Biochemist: How does an antibody grip a surface where lysines and arginines lie among hydrophobic side chains, so that burying one kind risks stripping water from the other? The target is an alphaproteobacterial protein containing a transcriptional coactivator p15 (PC4) C-terminal domain.

Its sequence is: MSNSDTDTIVATIPKNATEELRVTLTSYNGHPLVDLRLFTEYRSTGEIGPTRKGLTVSVALLPQIIAGLQDAEAEARQRGLL

The starting antibody Fv is: VH: EVQLVQSGAEVKKPGESLKISCKGSGYTFTDYYIGWVRQMPGKGLEWMGIIDPEFSIIRYSPSFQGQVTISADKSITTAYLQWSSLKASDTAMYYCARLEKWFSTEGADLWGQGTLVTVSS VL: DIVMTQTPLSSPVTLGQPASISCRSSQSVSDSDGDKDLSWLQQRPGQPPRLLIYEASTRASGVPDRFSGSGAGTDFTLKISRVEAEDVGVYYCMQDYFRPDTFGGGTKVEIK

Predicted structure:
Amino acid sequence: MSNSDTDTIVATIPKNATEELRVTLTSYNGHPLVDLRLFTEYRSTGEIGPTRKGLTVSVALLPQIIAGLQDAEAEARQRGLL
Amino acid sequence: EVQLVQSGAEVKKPGESLKISCKGSGYTFTDYYIGWVRQMPGKGLEWMGIIDPEFSIIRYSPSFQGQVTISADKSITTAYLQWSSLKASDTAMYYCARLEKWFSTEGADLWGQGTLVTVSS
Amino acid sequence: DIVMTQTPLSSPVTLGQPASISCRSSQSVSDSDGDKDLSWLQQRPGQPPRLLIYEASTRASGVPDRFSGSGAGTDFTLKISRVEAEDVGVYYCMQDYFRPDTFGGGTKVEIK
């Protein structure tokens, strides 16, 4: 039996022709989780599937993560990287 | 000392249940996956599955899905491998190993000493 | 599952001579950022596996410099420049980019 109750892909960010980043809202044993993960094509099946490269955290951390990413974006703009 | 210490060797009969353990120490247990590896006598290594012990998220290799149960108790930094009904073909050496989650490139840098499971009538 | 094919199956070597082990993956284990999610493990007789090389070419801590790894994409090589008695054992490649992680079939290095 799967440990994931329900997965909802909330964003898909293309990285290149064969890779994409997915943001997925999921849960495990009633604990809401968010996953950011690199997905790629598995040639044997022709399907896009997850790689080892990613991060799963509690949904409760999302406000802090979002604030941190917003700070990183502001810093990148100040430095002319964006 | 950074280590994974496994429970001792087991001699069992077909149909019996078994739960073996892998205790991590000297590092932050929930920063790494724990994976289980089977080595049948005279054969190579095969991954059985991995667990993220922080959330107990488990991914089984397809040939082991439904054949074993992987679990963890992060409060005592221990992962488990469990059979509900052993078969003679489960006779093997079983290793646990840790895998980095975030920094992705160091594969299986720490291994347990192994647990020999012998299943015979 | 990603298939990892090792050759040769057995490599008998005279002490002090080089050994070379090949690993081929069924799909590239190099990502678009250049990461090569290919490791080499050593299993001496009666011992658990030990990490030798990660990221295709980086030696793990405490691994002698006679061990070197190279390769990219689908083709990887482990070399032992001068085989010593302590190098006897089975060597495995392993990919950890695709899930599940998979091992090669192993290459036995032995002294002839």
């Amino acid at each position: 039996m799967s440990n994931s109750d329900t997965d909802t892909i909330v964003a898909t960010i293309p990285k290149n022709a064969t890779e994409e980043l997915r943001v997925t809202l999921t849960s495990y044993n009633g604990h809401p989780l968010v996953d950011l993960r690199l997905f790629t094509e598995y040639r044997s099946t022709g399907e896009i599937g997850p790689t080892r490269k990613g991060l799963t955290v509690s949904v409760a951390l999302l406000p802090q993560i979002i604030a941190g990413l917003q700070d990183a974006e502001a810093e990148a703009r100040q430095r002319g990287l964006l | 000392e950074v280590q994974l210490v496994q429970s001792g060797a087991e001699v069992k009969k077909p149909g019996e249940s078994l739960k073996i353990s892998c205790k991590g120490s000297g590092y932050t247990f929930t920063d790494y996956y724990i994976g289980w590896v089977r080595q049948m006598p005279g054969k190579g290594l095969e991954w059985m599955g991995i667990i993220d012990p922080e959330f107990s998220i488990i991914r089984y290799s397809p040939s082991f899905q439904g054949q074993v149960t992987i679990s963890a108790d992060k409060s005592i930094t221990t992962a488990y491998l469990q059979w509900s009904s052993l078969k003679a073909s489960d006779t093997a050496m079983y290793y646990c190993a840790r895998l980095e989650k975030w920094f992705s490139t160091e594969g299986a840098d720490l291994w347990g000493q192994g647990t020999l499971v012998t299943v015979s009538s | 599952d990603i298939v990892m094919t090792q050759t040769p199956l057995s490599s008998p070597v005279t002490l002090g001579q080089p050994a070379s082990i090949s690993c081929r993956s069924s799909q590239s284990v190099s990502d678009s950022d250049g990461d090569k999610d290919l490791s080499w493990l050593q299993q001496r007789p009666g011992q658990p596996p030990r990490l030798l090389i990660y990221e295709a070419s980086t030696r793990a801590s405490g691994v002698p410099d006679r061990f070197s790894g190279s390769g990219a994409g689908t083709d990887f090589t482990l070399k032992i420049s001068r085989v010593e008695a302590e190098d006897v054992g089975v060597y495995y490649c392993m990919q950890d980019y695709f899930r599940p992680d998979t091992f090669g079939g192993g290459t036995k290095v032995e002294i002839k």

Structural biologist: Each swap has to be read against its neighbours. The structures here are computed, and every verdict on binding is a prediction, not a measurement. Antibody residues are marked heavy or light, the rest are the target's, and numbering runs sequentially along each chain. Each variant is made from and compared with the incumbent, the best design so far.

Biochemist: What does light D33R do in CDR-L1?

Structural biologist: It is expected to be a weaker binder. The aspartate forms a salt bridge with target K15, whereas the arginine cannot be placed reliably. Facing a lysine with another positive charge probably turns attraction into repulsion. The start remains the incumbent.

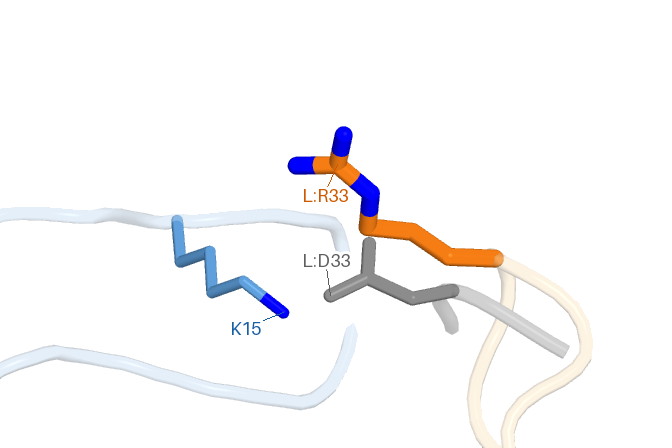
Light D33R near target K15, with the old side chain gray, the new one orange and the target blue. These views use one predicted model apiece and draw its polar contacts as dashes; only those that persist from model to model count as bonds in the text.

Biochemist: And heavy E100Q, in CDR-H3?

Structural biologist: This variant is more likely to bind, by the model, and becomes the incumbent. The glutamate has a backbone hydrogen bond with target R52, which the glutamine only grazes. Elsewhere, light R99 gains contact with target P50. These changes do not clearly explain why losing the charge helps.

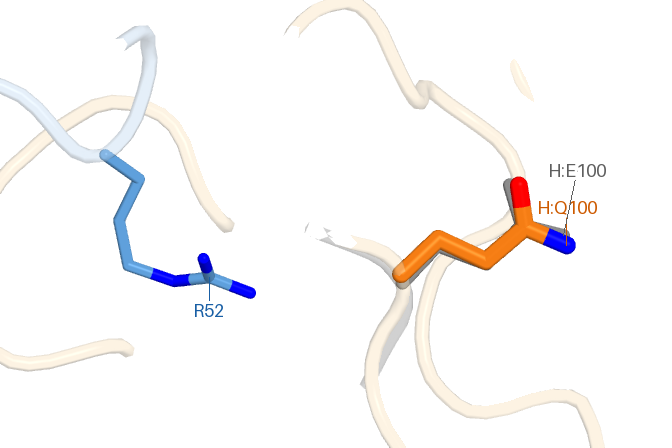
Heavy E100Q beside target R52.

Biochemist: What about heavy S56G, in CDR-H2?

Structural biologist: Binding is predicted to weaken, so serine stays. The backbone hydrogen bond with target Y28 survives, but light R99 loses its packing against target R37 and P50. Glycine may loosen the loop, though the local contacts reveal no cause.

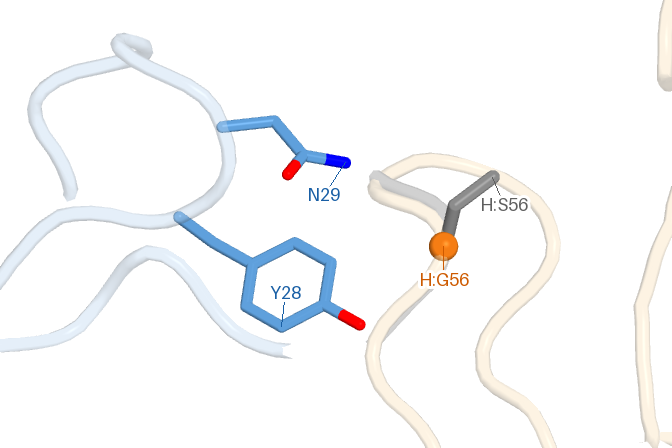
Heavy S56G with target Y28 and N29.

Biochemist: How does light R99Y fare in CDR-L3?

Structural biologist: It is expected to be a stronger binder and is carried forward. Arginine puts its positive charge close to target R37. Tyrosine keeps the backbone hydrogen bond with target Y42 and the packing on P50 and T51, and adds R52. Relief from repulsion plausibly outweighs the contacts lost by heavy S56 with target Y28 and heavy L99 with target R52.

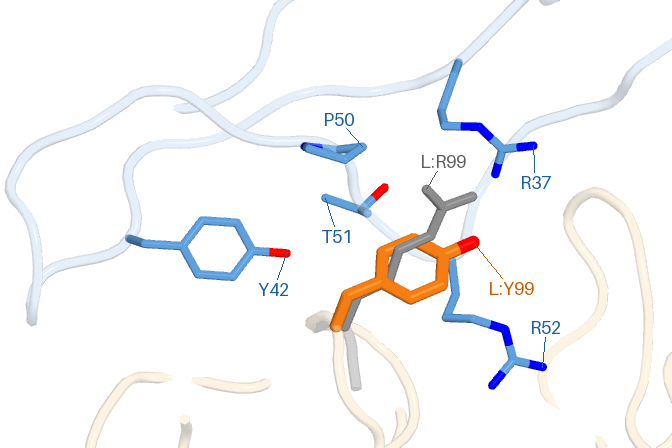
Light R99Y among target R37, Y42, P50, T51 and R52.

Biochemist: What happens with light Y99I?

Structural biologist: Predicted binding is about the same, and tyrosine stays. Isoleucine makes the same contacts, which suggests that the position rewards an uncharged side chain that packs, with no need for a ring.

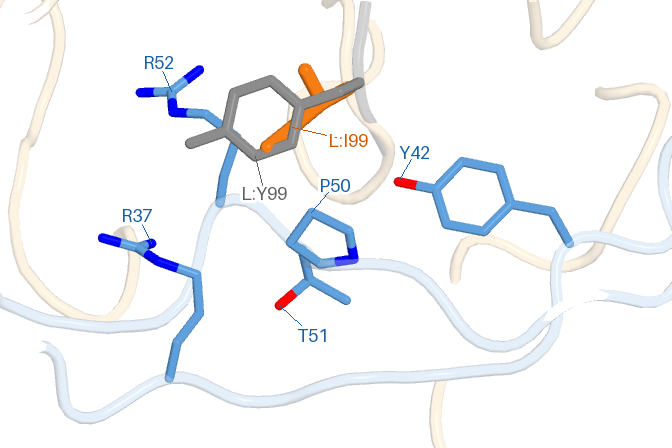
Light Y99I among target R37, Y42, P50, T51 and R52.

Biochemist: And heavy F103W, in CDR-H3?

Structural biologist: It is about as likely to bind, by the model, so the incumbent stands. Phenylalanine rests on target K53 and G54. Tryptophan also reaches L21 and L38 and adds a backbone hydrogen bond with K53, yet the extra contacts bring no evident benefit.

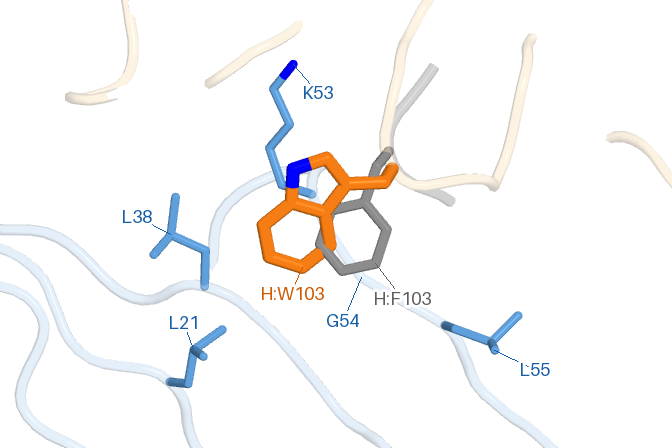
Heavy F103W with target L21, L38, K53, G54 and L55.

Biochemist: What does heavy S56N do?

Structural biologist: Expected binding is essentially unchanged, and serine is kept. In this incumbent it has a backbone hydrogen bond with target N3, as does asparagine. Either small polar residue seems to serve.

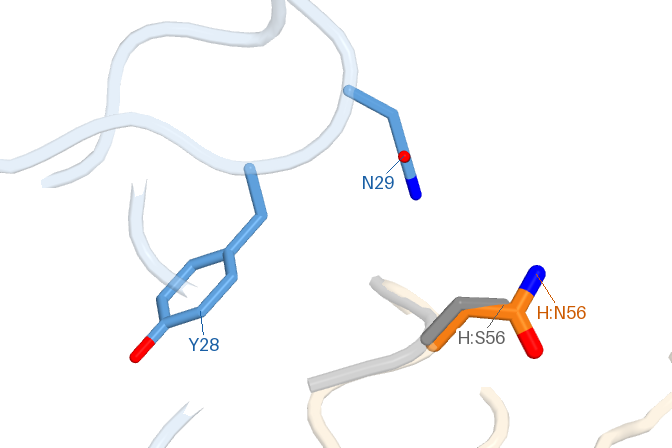
Heavy S56N near target Y28 and N29.

Biochemist: And its neighbour, with heavy F55Y?

Structural biologist: That is expected to be a comparable binder, so phenylalanine stays. The original ring lies against target L33, T56 and V57, a largely hydrophobic patch. Tyrosine retains only L33, at no apparent cost.

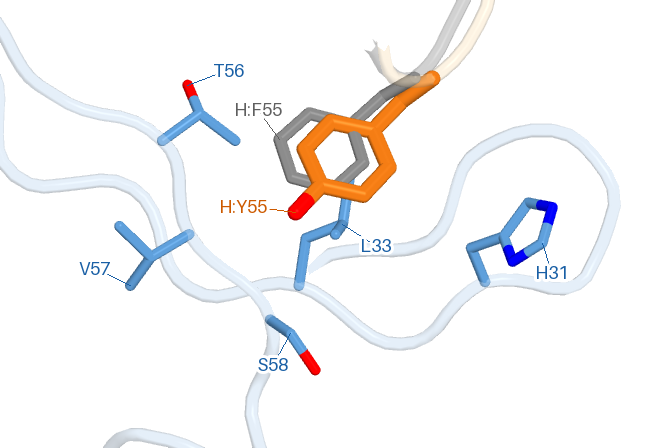
Heavy F55Y with target H31, L33, T56, V57 and S58.

Biochemist: What about heavy I58Q, further along CDR-H2?

Structural biologist: The prediction hardly moves, and the swap is not kept. Isoleucine packs against target N3 and has a backbone hydrogen bond with it. Glutamine hydrogen-bonds to N3 without the packing, while heavy F55 gains a backbone hydrogen bond with target N29. It may be an even trade.

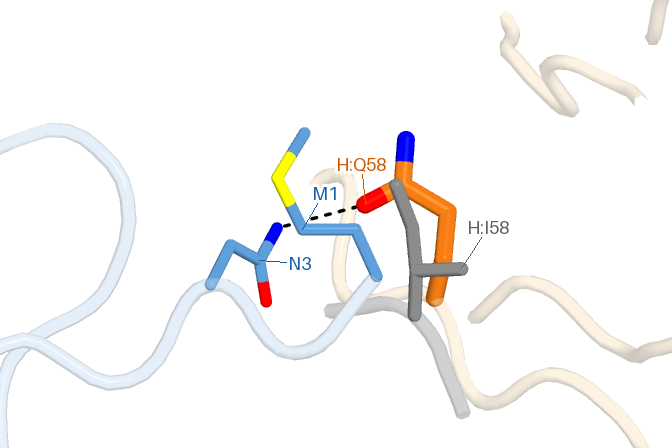
Heavy I58Q beside target M1 and N3.

Biochemist: And heavy T105S, in CDR-H3?

Structural biologist: By the model, it is about as likely to bind, and threonine stays. Both residues merely brush target K53, so the methyl group seems to matter little, although heavy F55 loses contact with target T56.

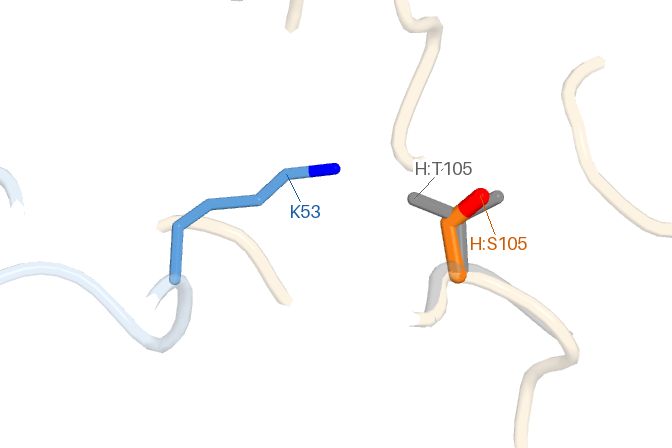
Heavy T105S near target K53.

Biochemist: How does heavy F55V fare?

Structural biologist: It is expected to be a weaker binder and is dropped. Valine keeps target L33 but loses T56 and V57. Light S32 also loses its hydrogen bond to target N16, while light D31 gains packing on target K53. Tyrosine gives up the same local contacts without penalty, so the missing ring is the likelier cause.

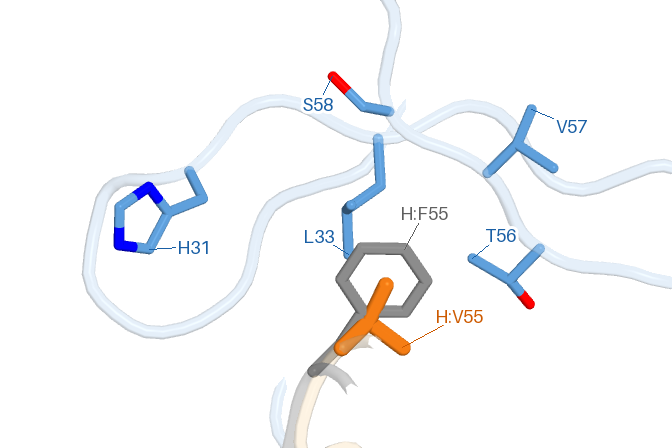
Heavy F55V with target H31, L33, T56, V57 and S58.

Biochemist: What does light D96Y do in CDR-L3?

Structural biologist: The variant is less likely to bind, by the model, so aspartate stays. Both residues only skim target R52. With tyrosine, heavy Y33 loses its packing on that arginine, though light D31 gains some on target K53. Added bulk or lost negative charge may unsettle the surroundings of R52.

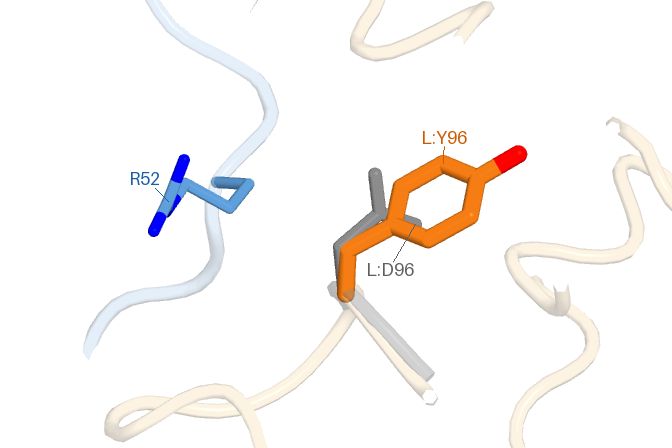
Light D96Y beside target R52.

Biochemist: And heavy F55L?

Structural biologist: Weaker binding is predicted, and the incumbent holds. Leucine keeps target L33 and T56 but loses V57, while heavy S56 regains its backbone hydrogen bond with target Y28. Leucine touches more of the patch than tyrosine yet fares worse, suggesting that aromatic shape matters more than hydrophobicity alone.

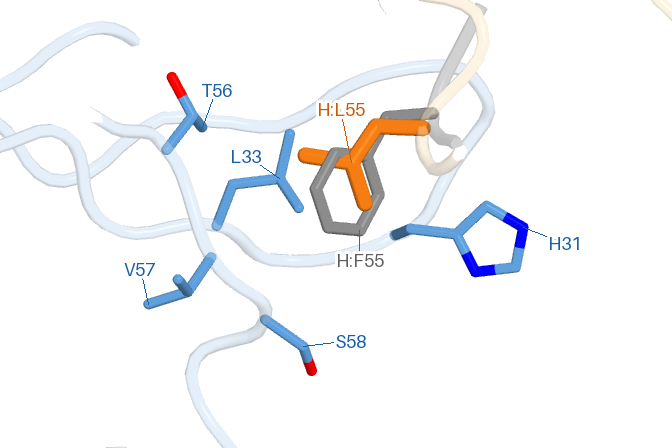
Heavy F55L with target H31, L33, T56, V57 and S58.

Biochemist: What about light F98E, in CDR-L3?

Structural biologist: It is expected to be a far weaker binder and is dropped. Phenylalanine covers target T40 and Y42, whereas glutamate reaches only Y42. Light Q27 and heavy Q100 lose hydrogen bonds with target E41 and R52 respectively, and light Y97 comes off target T51. Other contacts form with target Y28 and R52 but do not compensate. The likely cost is trading a well-packed ring for a charge that prefers water.

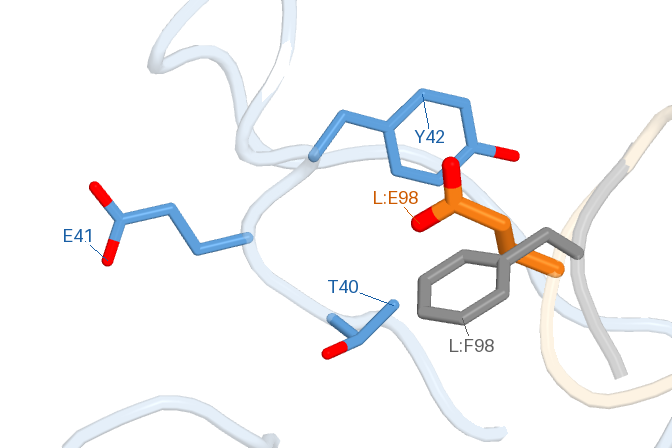
Light F98E with target T40, E41 and Y42.

Biochemist: And heavy W102G, in CDR-H3?

Structural biologist: It is more likely to bind, by the model, and becomes the incumbent. Glycine gives up tryptophan's packing on target L55 but keeps the main-chain hydrogen bond with G54. Next door, heavy F103 gains contact with target L21, L36 and L38. Removing the bulky indole apparently lets the neighbouring ring settle among those leucines.

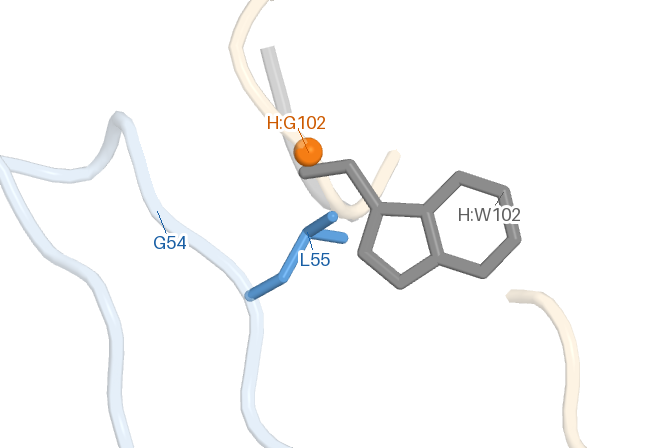
Heavy W102G beside target G54 and L55.

Biochemist: Which design comes out best overall?

Structural biologist: The one carrying heavy E100Q, heavy W102G and light R99Y. It is expected to be a far stronger binder than the start, and its interface is predicted with confidence.

Its sequence is: VH: EVQLVQSGAEVKKPGESLKISCKGSGYTFTDYYIGWVRQMPGKGLEWMGIIDPEFSIIRYSPSFQGQVTISADKSITTAYLQWSSLKASDTAMYYCARLQKGFSTEGADLWGQGTLVTVSS VL: DIVMTQTPLSSPVTLGQPASISCRSSQSVSDSDGDKDLSWLQQRPGQPPRLLIYEASTRASGVPDRFSGSGAGTDFTLKISRVEAEDVGVYYCMQDYFYPDTFGGGTKVEIK

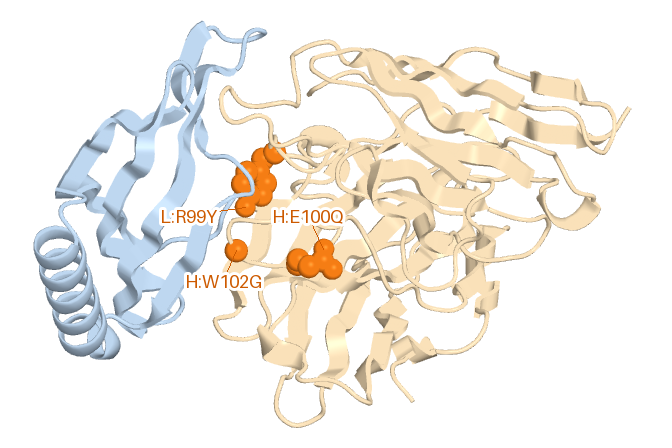
The whole final complex, with the target pale blue, the binder pale orange and side chains that differ from the start as orange spheres.

Biochemist: So what does this target want from a binder?

Structural biologist: The predictions favor an aromatic ring at heavy 55, by target L33, and phenylalanine at light 98, against target T40 and Y42. They favor glycine at heavy 102, with heavy F103 on the target's leucines, glutamine at heavy 100, and an uncharged packing residue at light 99. Aspartate is preferred at light 33, facing target K15, and at light 96, near target R52. Light D31, D35 and D37 also pair with target K53, and light Y97 hydrogen-bonds with target E19 and R52, though no swap tests them. The predictions argue against positive charge at light 33 or 99, valine or leucine at heavy 55, glycine at heavy 56, tyrosine at light 96 and, above all, glutamate at light 98.